The target was a C-type lectin domain-containing protein from the newt Pleurodeles waltl. Its binding site combined a largely nonpolar surface of strands and loops, a polar rim, and the partly helical C-terminal tail.

Target sequence: MEGLKGYLCKDLNESICVMCPYNWMVFREGCYFISEELKSWTSSEEYCVSRQSHLLLIDDEEEMNFIEAKGTSKSFFWIGLQINGSRPEWTWLNGSTLQKDRIPTNIGEAVSSCASYNKKKMYSVKCNDTHKWICEKKAIQFSKRSFDSNQLSKDQF

Starting minibinder, 85 residues: MKETIEKLIEALKEQDINEVYIYIFEMEDKSENSKFLQKVFARLAKLLMGTEIIPLPSPDPYNPRVKFNSEPMIKLLEKVLKKIN

The two are predicted to dock like this:
């Protein structure tokens, strides 16, 4: 039910709420969209950009646990990791270089330059193949006191 | 900012929930240094979260169709628009 509204407020002793788009999932300070449709890597990123987001950048184990809890284990998902034509190394969309112990596994016959995710592992895949995808964006944070308070009086305009 | 608020009003009138959220996020991004606009966001968030969003049948699950009472949000934004002109 909370996912339909796209927000999460901490318990009564914490006054922080976060907001995500309609039908996006909330985790920590992030918003996540998990597709049911298949697209190429580029079309998936274009979709994310059109929603003011980007393909998933994997931060840590807790984020991966959250993604796994959403029933993603049966599918492959595009993530924001690629080798672009100007750099020979795997690079996240935010410019960070991937560490060597996390290099995607090549599951095809040819070297591939886009990364797909399944079950906490990353795979090297041809960018024109079609996969599901995950978008990520930063949530809007605001104080619960401001949200619950009618402090925006008529005279403040 | 004016253009963003105008687009948000139009999305609210059209009940285009995806566009509503797109322009809410755009408006917030452009207003991070304004306490006035942060209070406007708090009011908008309260109105939106307190409004019942009724899902309607849609042939495209990525473009959900909804019905909700958007008028209070439109009126708020029209007042804000007059103040920043």
């Amino acid at each position: 039910m909370e996912g339909l509204k796209g927000y999460l407020c901490k318990d009564l002793n914490e006054s922080i709420c976060v907001m995500c788009p309609y039908n996006w999932m909330v985790f920590r300070e992030g918003c996540y969209f998990i597709s049911e449709e298949l697209k190429s890597w580029t079309s998936s990123e274009e979709y994310c950009v059109s929603r003011q987001s980007h393909l998933l950048l994997i931060d840590d184990e807790e984020e991966m646990n959250f993604i796994e809890a959403k029933g993603t284990s049966k599918s492959f998902f595009w993530i924001g990791l690629q080798i672009n034509g100007s750099r020979p190394e795997w690079t996240w969309l935010n410019g960070s270089t991937l560490q060597k112990d996390r290099i995607p596994t090549n599951i095809g016959e040819a070297v591939s330059s886009c990364a797909s995710y399944n079950k906490k592992k990353m795979y090297s895949v041809k960018c024109n193949d079609t996969h599901k995808w995950i978008c990520e964006k930063k949530a809007i944070q605001f104080s619960k006191r401001s949200f619950d308070s009618n402090q925006l009086s008529k005279d403040q305009f | 900012m004016k253009e963003t608020i105008e687009k948000l009003i139009e999305a609210l009138k059209e009940q285009d929930i995806n566009e509503v959220y797109i322009y809410i996020f755009e408006m917030e991004d452009k207003s991070e240094n304004s306490k006035f606009l942060q209070k406007v966001f708090a009011r908008l968030a309260k109105l939106l979260m307190g409004t019942e969003i009724i899902p309607l049948p849609s042939p495209d699950p990525y473009n959900p169709r909804v019905k909700f009472n958007s008028e209070p949000m439109i009126k708020l934004l029209e007042k804000v628009l007059k103040k920043i002109n």

The binder's second helix lay against target Met19 to Tyr22, Gln52, Lys137 and Ile140. Its third helix met target Phe142, Phe147 and the tail beyond, its loops reached target Tyr22 and Glu37, and its fourth helix touched target Phe157. All structures and binding effects here came from a structure prediction model and are presumably reasonable guesses, not measurements. Each mutant was made from, and compared with, the current lead, meaning the best binder design up to that point.

Ala45Glu was expected to be a much weaker binder. The small alanine in the third helix had sat against target Phe142 and Phe147, whereas the mutant could not be placed reliably on the target. A larger, charged side chain probably fitted poorly against these rings, where it would shed water without gaining a polar partner.

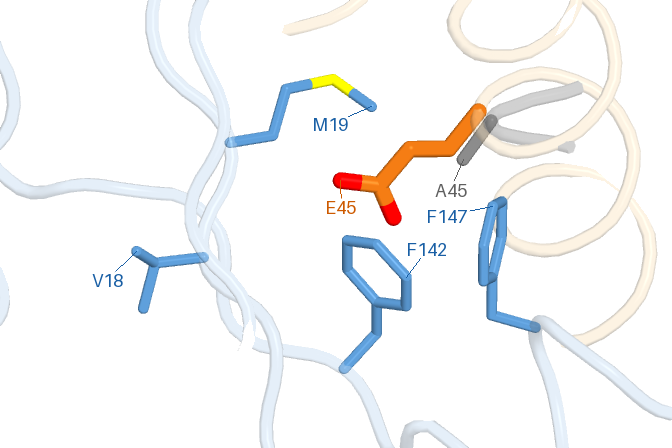
Ala45Glu overlaid on the earlier design's pose, with the old side chain in gray, the new one in orange, and target Met19, Phe142 and Phe147 in blue. Here and below, any dashes link polar atoms that lie close in one sampled model; the text follows the consensus of the predictions, so the two can differ.

Ile53Ser also gave a much weaker predicted binder. This loop isoleucine had rested on target Tyr22, as had binder Ile17, Tyr21, Pro64 and Val66. With serine, no dependable binding arrangement emerged. A short polar side chain presumably could not supply the same nonpolar cover for the tyrosine ring.

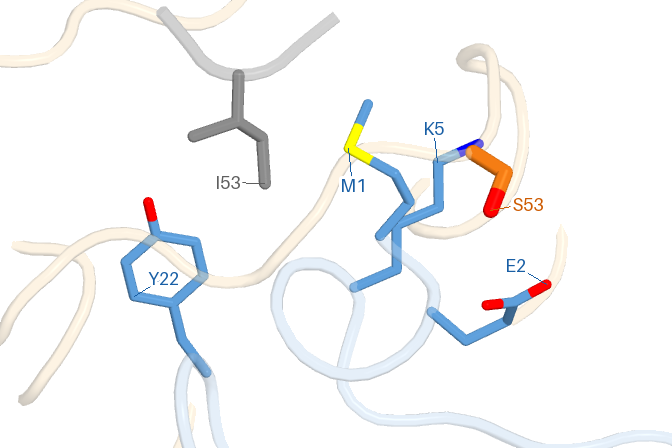
Ile53Ser overlaid on the earlier design's pose, near target Lys5 and Tyr22.

With Tyr21Phe, a weaker binder was expected. The tyrosine in the second helix had spanned target Met19, Cys20, Pro21 and Tyr22, and the mutant's placement was uncertain. Only a hydroxyl was removed, and it had made no hydrogen bond to the target, so the contacts did not explain the loss.

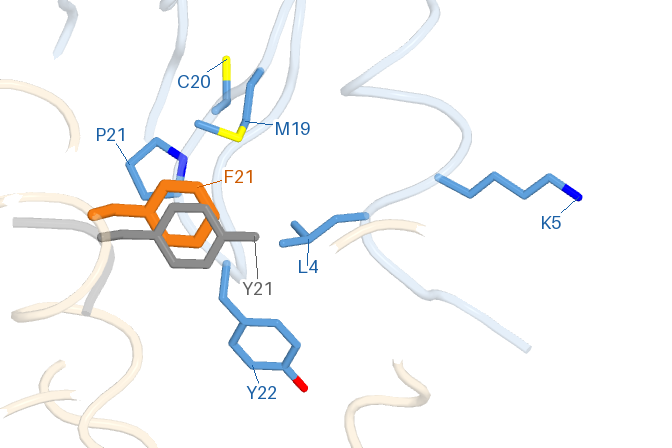
Tyr21Phe beside target Met19, Cys20, Pro21 and Tyr22.

Met49Leu was expected to bind about as well as the current lead and was not kept. The methionine in the third helix had touched target Tyr7, Met19, Phe142 and Phe147. Leucine exchanged target Phe142 for Leu4 and retained the rest, suggesting that either nonpolar side chain could cover this patch.

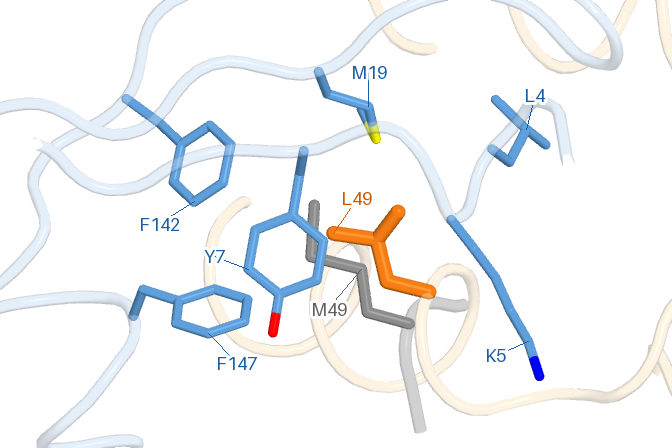
Met49Leu among target Leu4, Tyr7, Met19, Phe142 and Phe147.

The prediction for Ile17Arg was a much weaker binder. Isoleucine, early in the second helix, had leaned on target Tyr22, and the arginine mutant found no convincing position on the target. A long, charged side chain likely disturbed the nonpolar cluster around that ring.

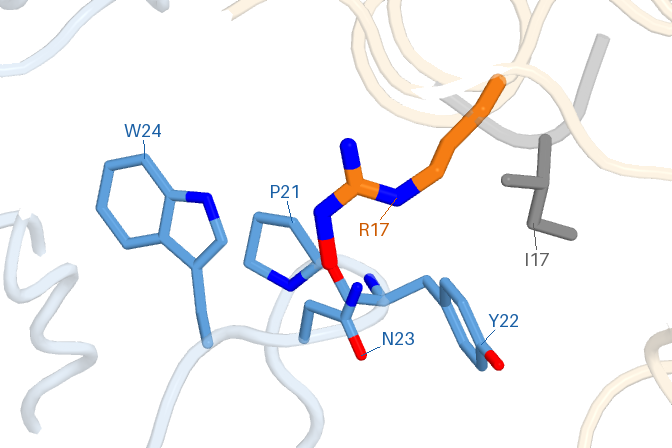
Ile17Arg near target Pro21, Tyr22, Asn23 and Trp24.

Ala42Leu was expected to be a much stronger binder and became the current lead. From the third helix, alanine had reached only target Ser146, while leucine also reached target Phe142 and Asn150. Binder Lys39 gained a backbone hydrogen bond with target Asn150, although binder Phe36 lost contact with target Phe157. The larger nonpolar side chain probably filled space that alanine had left open beside the target's aromatic patch.

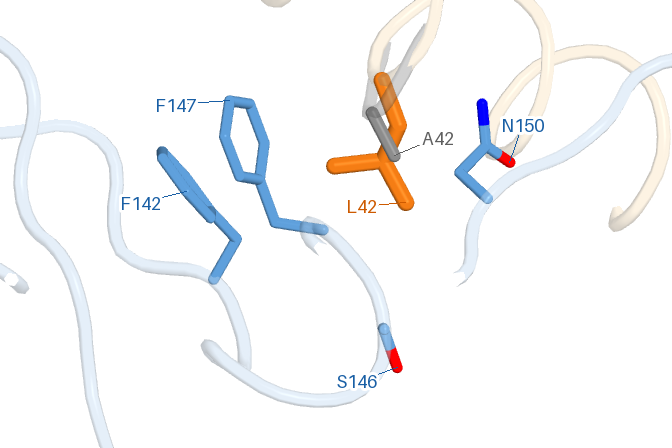
Ala42Leu with target Phe142, Ser146, Phe147 and Asn150.

Ile22Asp produced a weaker predicted binder. The isoleucine in the second helix had lain against target Gln52, with a backbone hydrogen bond between them. Aspartate instead formed a salt bridge with target Lys137. Among other shifts, binder Tyr21 lost target Tyr22 and binder Phe25 lost target Cys20, so the new charge pair may have come at the cost of neighboring packing.

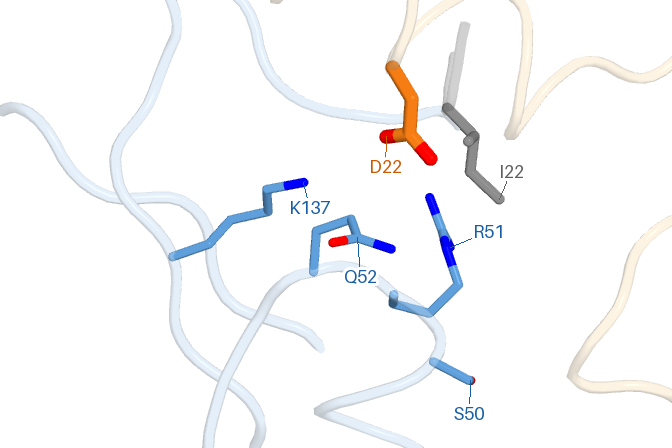
Ile22Asp near target Arg51, Gln52 and Lys137.

Tyr21Phe, now made in the design carrying Leu42, was expected to be neither a stronger nor a weaker binder and was not adopted. Phenylalanine preserved the tyrosine's contacts with target Met19 through Tyr22, and binder Met49 picked up target Leu4. The ring seemed sufficient here, so the earlier penalty apparently depended on the rest of the design.

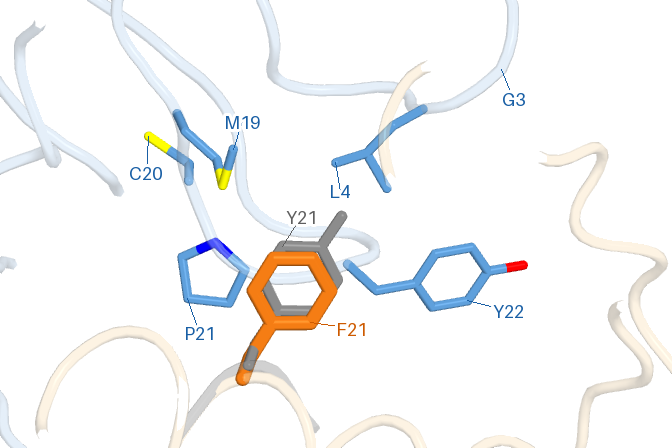
Tyr21Phe with target Leu4, Met19, Cys20, Pro21 and Tyr22.

For Glu28Asp + Leu42Glu + Leu48Ile, the expectation was a much weaker binder. Binder Asp28 still touched target Ile140, and binder Ile48 made a new contact with target Leu4. Binder Glu42 hydrogen-bonded to target Ser146 but gave up leucine's packing against target Phe142, Ser146 and Asn150, and the bond between binder Lys39 and target Asn150 disappeared. Charge at position 42 was a plausible cause, but no mutant tested it alone.

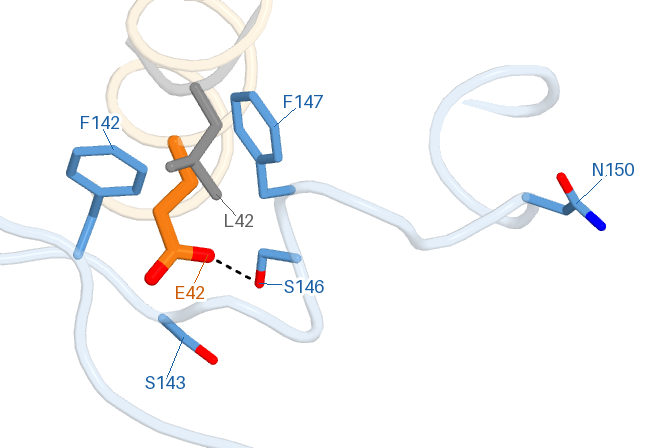
Leu42Glu beside target Phe142, Ser146, Phe147 and Asn150.

Ile17Val + Thr51Ser + Leu76Phe was likewise expected to be a much weaker binder. Like the residues they replaced, binder Val17 touched target Tyr22, binder Phe76 in the fourth helix touched target Phe157, and binder Ser51 in a loop had no lasting target contact. These unchanged contacts neither explained the drop nor singled out a substitution.

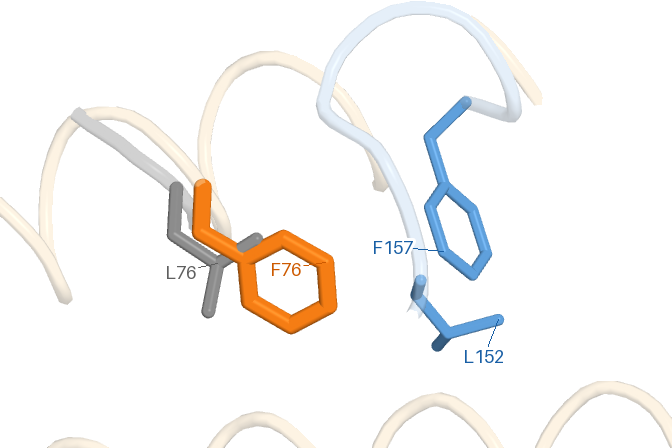
Leu76Phe near target Leu152 and Phe157.

Lys39Val left predicted binding about the same, and lysine was retained. At this position in the third helix, valine kept both the backbone hydrogen bond with target Asn150 and the contact with target Leu152, although binder Leu42 lost target Ser146. The lysine's charge therefore seemed to contribute little.

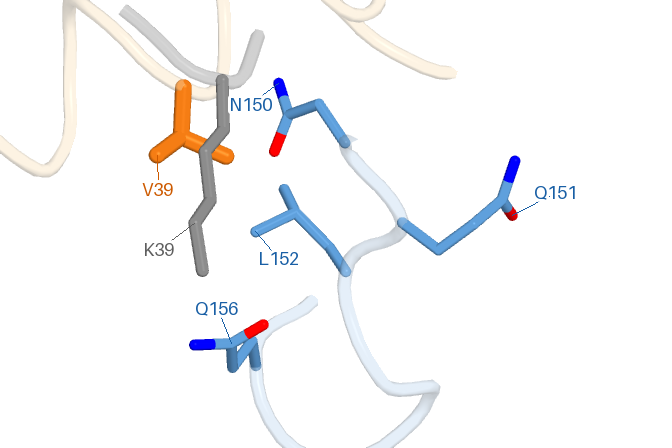
Lys39Val alongside target Asn150, Gln151 and Leu152.

A stronger binder was expected from Glu28Tyr, which became the current lead. Glutamate in the second helix had touched target Ile140. Tyrosine kept that contact and added a hydrogen bond to the backbone of target Gln141, while binder Phe25 gained target Ala139. Tyrosine probably suited this strand by offering both a ring for the nonpolar side chain and a polar group for the backbone.

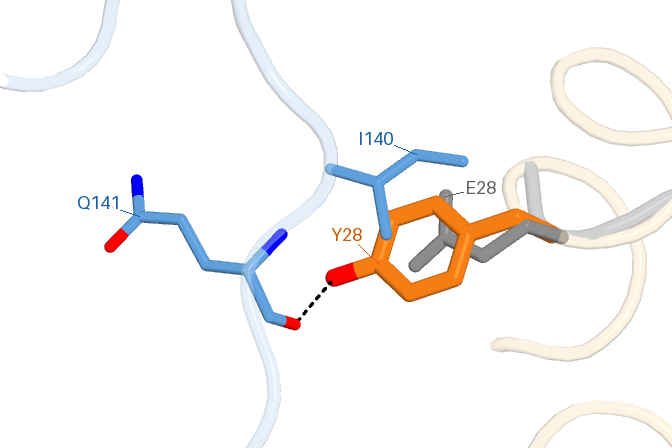
Glu28Tyr next to target Ile140 and Gln141.

Phe41Pro was expected to be a weaker binder. The phenylalanine in the third helix had covered target Ile140 and Phe142, whereas proline made no persistent contact. Binder Tyr28 also lost its hydrogen bond to target Gln141, and binder Leu42 lost target Ser146. Proline lacks the backbone amide hydrogen that a helix uses, so local distortion may have contributed.

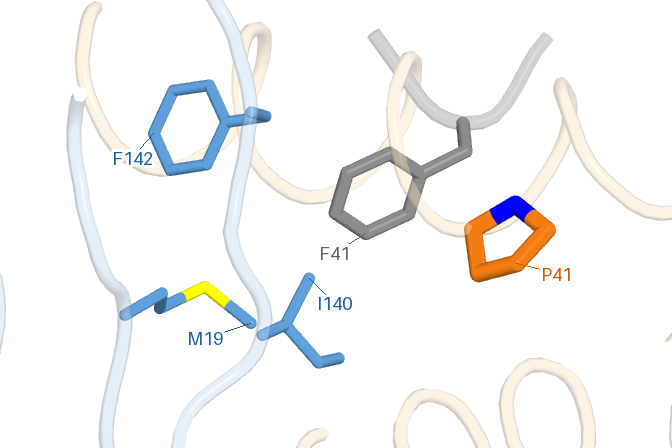
Phe41Pro with target Met19, Ile140 and Phe142.

Phe41Leu was predicted to be a comparable binder and was not carried forward. Leucine lost target Ile140 and only grazed target Phe142, while binder Ala45 gained target Met19 and Phe142. Since most of the ring's contacts could be spared, proline's penalty more likely reflected its effect on the helix or on neighboring interactions.

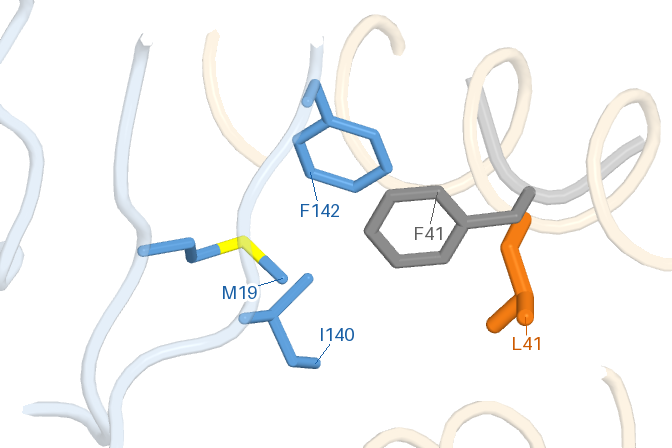
Phe41Leu with target Met19, Ile140 and Phe142.

Ile22Asp + Arg43Asn + Asn63Lys was expected to be a stronger binder and became the current lead. This time binder Asp22 kept the backbone hydrogen bond with target Gln52 and lay against target Arg51, forming a salt bridge with it. In the third helix, binder Asn43 retained arginine's contact with target Leu152 and added a hydrogen bond to its backbone. Binder loop position 63 had no consistent target contact before or after. The new polar pairings plausibly helped, but the gain belonged to the combination, as Ile22Asp alone had weakened predicted binding in an earlier design.

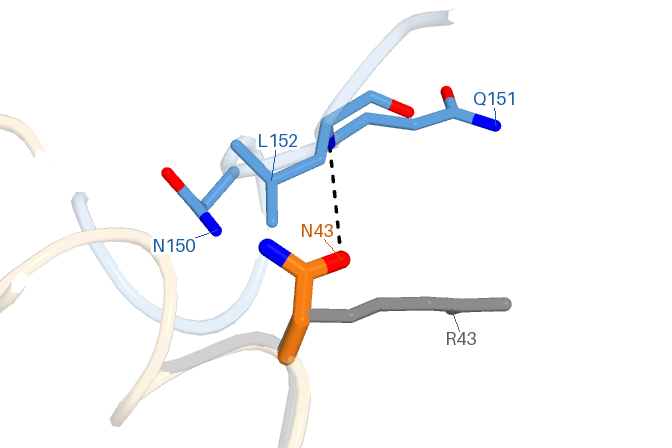
Arg43Asn beside target Asn150, Gln151 and Leu152.

Ile17Pro + Phe25Met + Leu76Gln yielded a weaker predicted binder. Binder Pro17 still met target Tyr22, and binder position 76 remained only marginally in contact. In the second helix, binder Phe25 had bridged target Cys20, Pro21, Lys137, Ala139 and Ile140, of which methionine kept only Ile140. Binder Asp22 also lost its hydrogen bond with target Gln52, although new ones formed elsewhere to target Arg51 and Met19. Losing the broad ring may have mattered, but its effect could not be separated from those of the other substitutions.

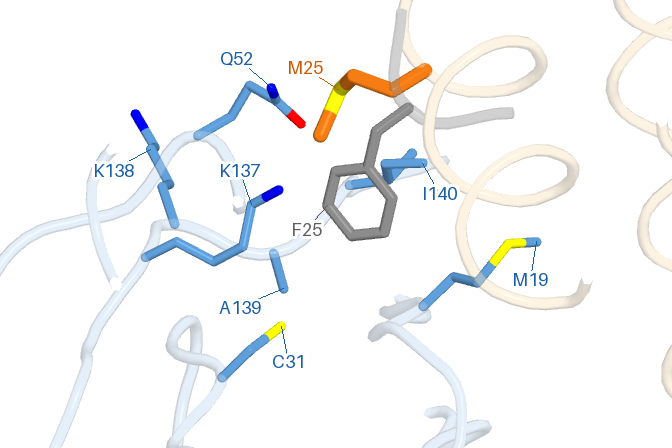
Phe25Met among target Met19, Lys137, Ala139 and Ile140.

With Lys39Gln, expected binding was essentially unchanged, and the current lead stood. Lysine had contacted target Asn150 and Leu152, with a backbone hydrogen bond to the former. Glutamine merely brushed target Asn150, while binder Leu76 settled against target Phe157. Together with the valine mutant, this suggested a tolerant position where even the hydrogen bond was dispensable.

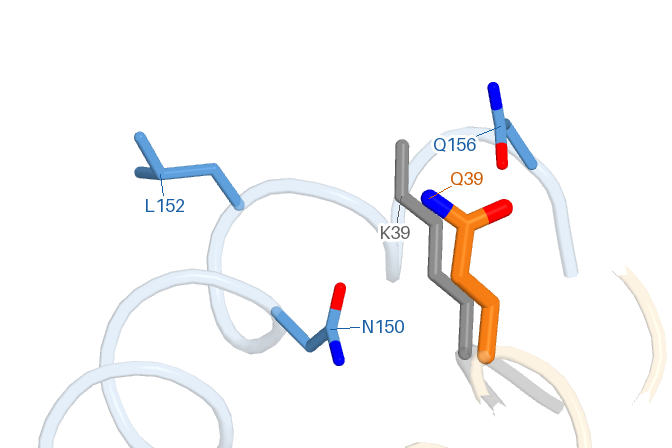
Lys39Gln near target Asn150, Leu152 and Gln156.

The best design overall carried Ile22Asp + Glu28Tyr + Ala42Leu + Arg43Asn + Asn63Lys and was expected to be a much stronger binder than the starting design, with a confidently predicted interface.

Final sequence: MKETIEKLIEALKEQDINEVYDYIFEMYDKSENSKFLQKVFLNLAKLLMGTEIIPLPSPDPYKPRVKFNSEPMIKLLEKVLKKIN

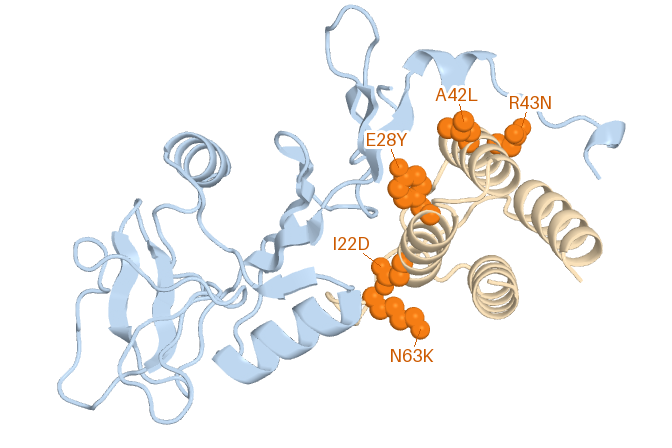
The whole final complex, with the target in pale blue, the binder in pale orange, and side chains that differ from the start as orange spheres.

The predictions favored a binder whose second and third helices presented a closely fitted nonpolar face. Around target Phe142 and Phe147, that meant leucine at binder position 42, the largest gain from a single substitution, with a small alanine at 45 and methionine or leucine at 49. Across target Met19 to Tyr22 and Ile140, the favored binder had aromatic rings at 21 and 25, though 25 was never changed alone, and a tyrosine at 28 that could reach the target backbone. Target Tyr22 was best served by isoleucines at binder positions 17 and 53.

At the rim, the predictions favored binder Asp22 facing target Arg51 and binder Asn43 facing the backbone of target Leu152, supported only as a set with binder Lys63. Binder position 39 accepted lysine, valine or glutamine, and 41 accepted phenylalanine or leucine. The changes to avoid, by these predictions, were glutamate at binder position 45 and probably 42, arginine at 17, serine at 53 and proline at 41. An added hydrogen bond or salt bridge generally did not improve predicted binding when the surrounding nonpolar packing was lost.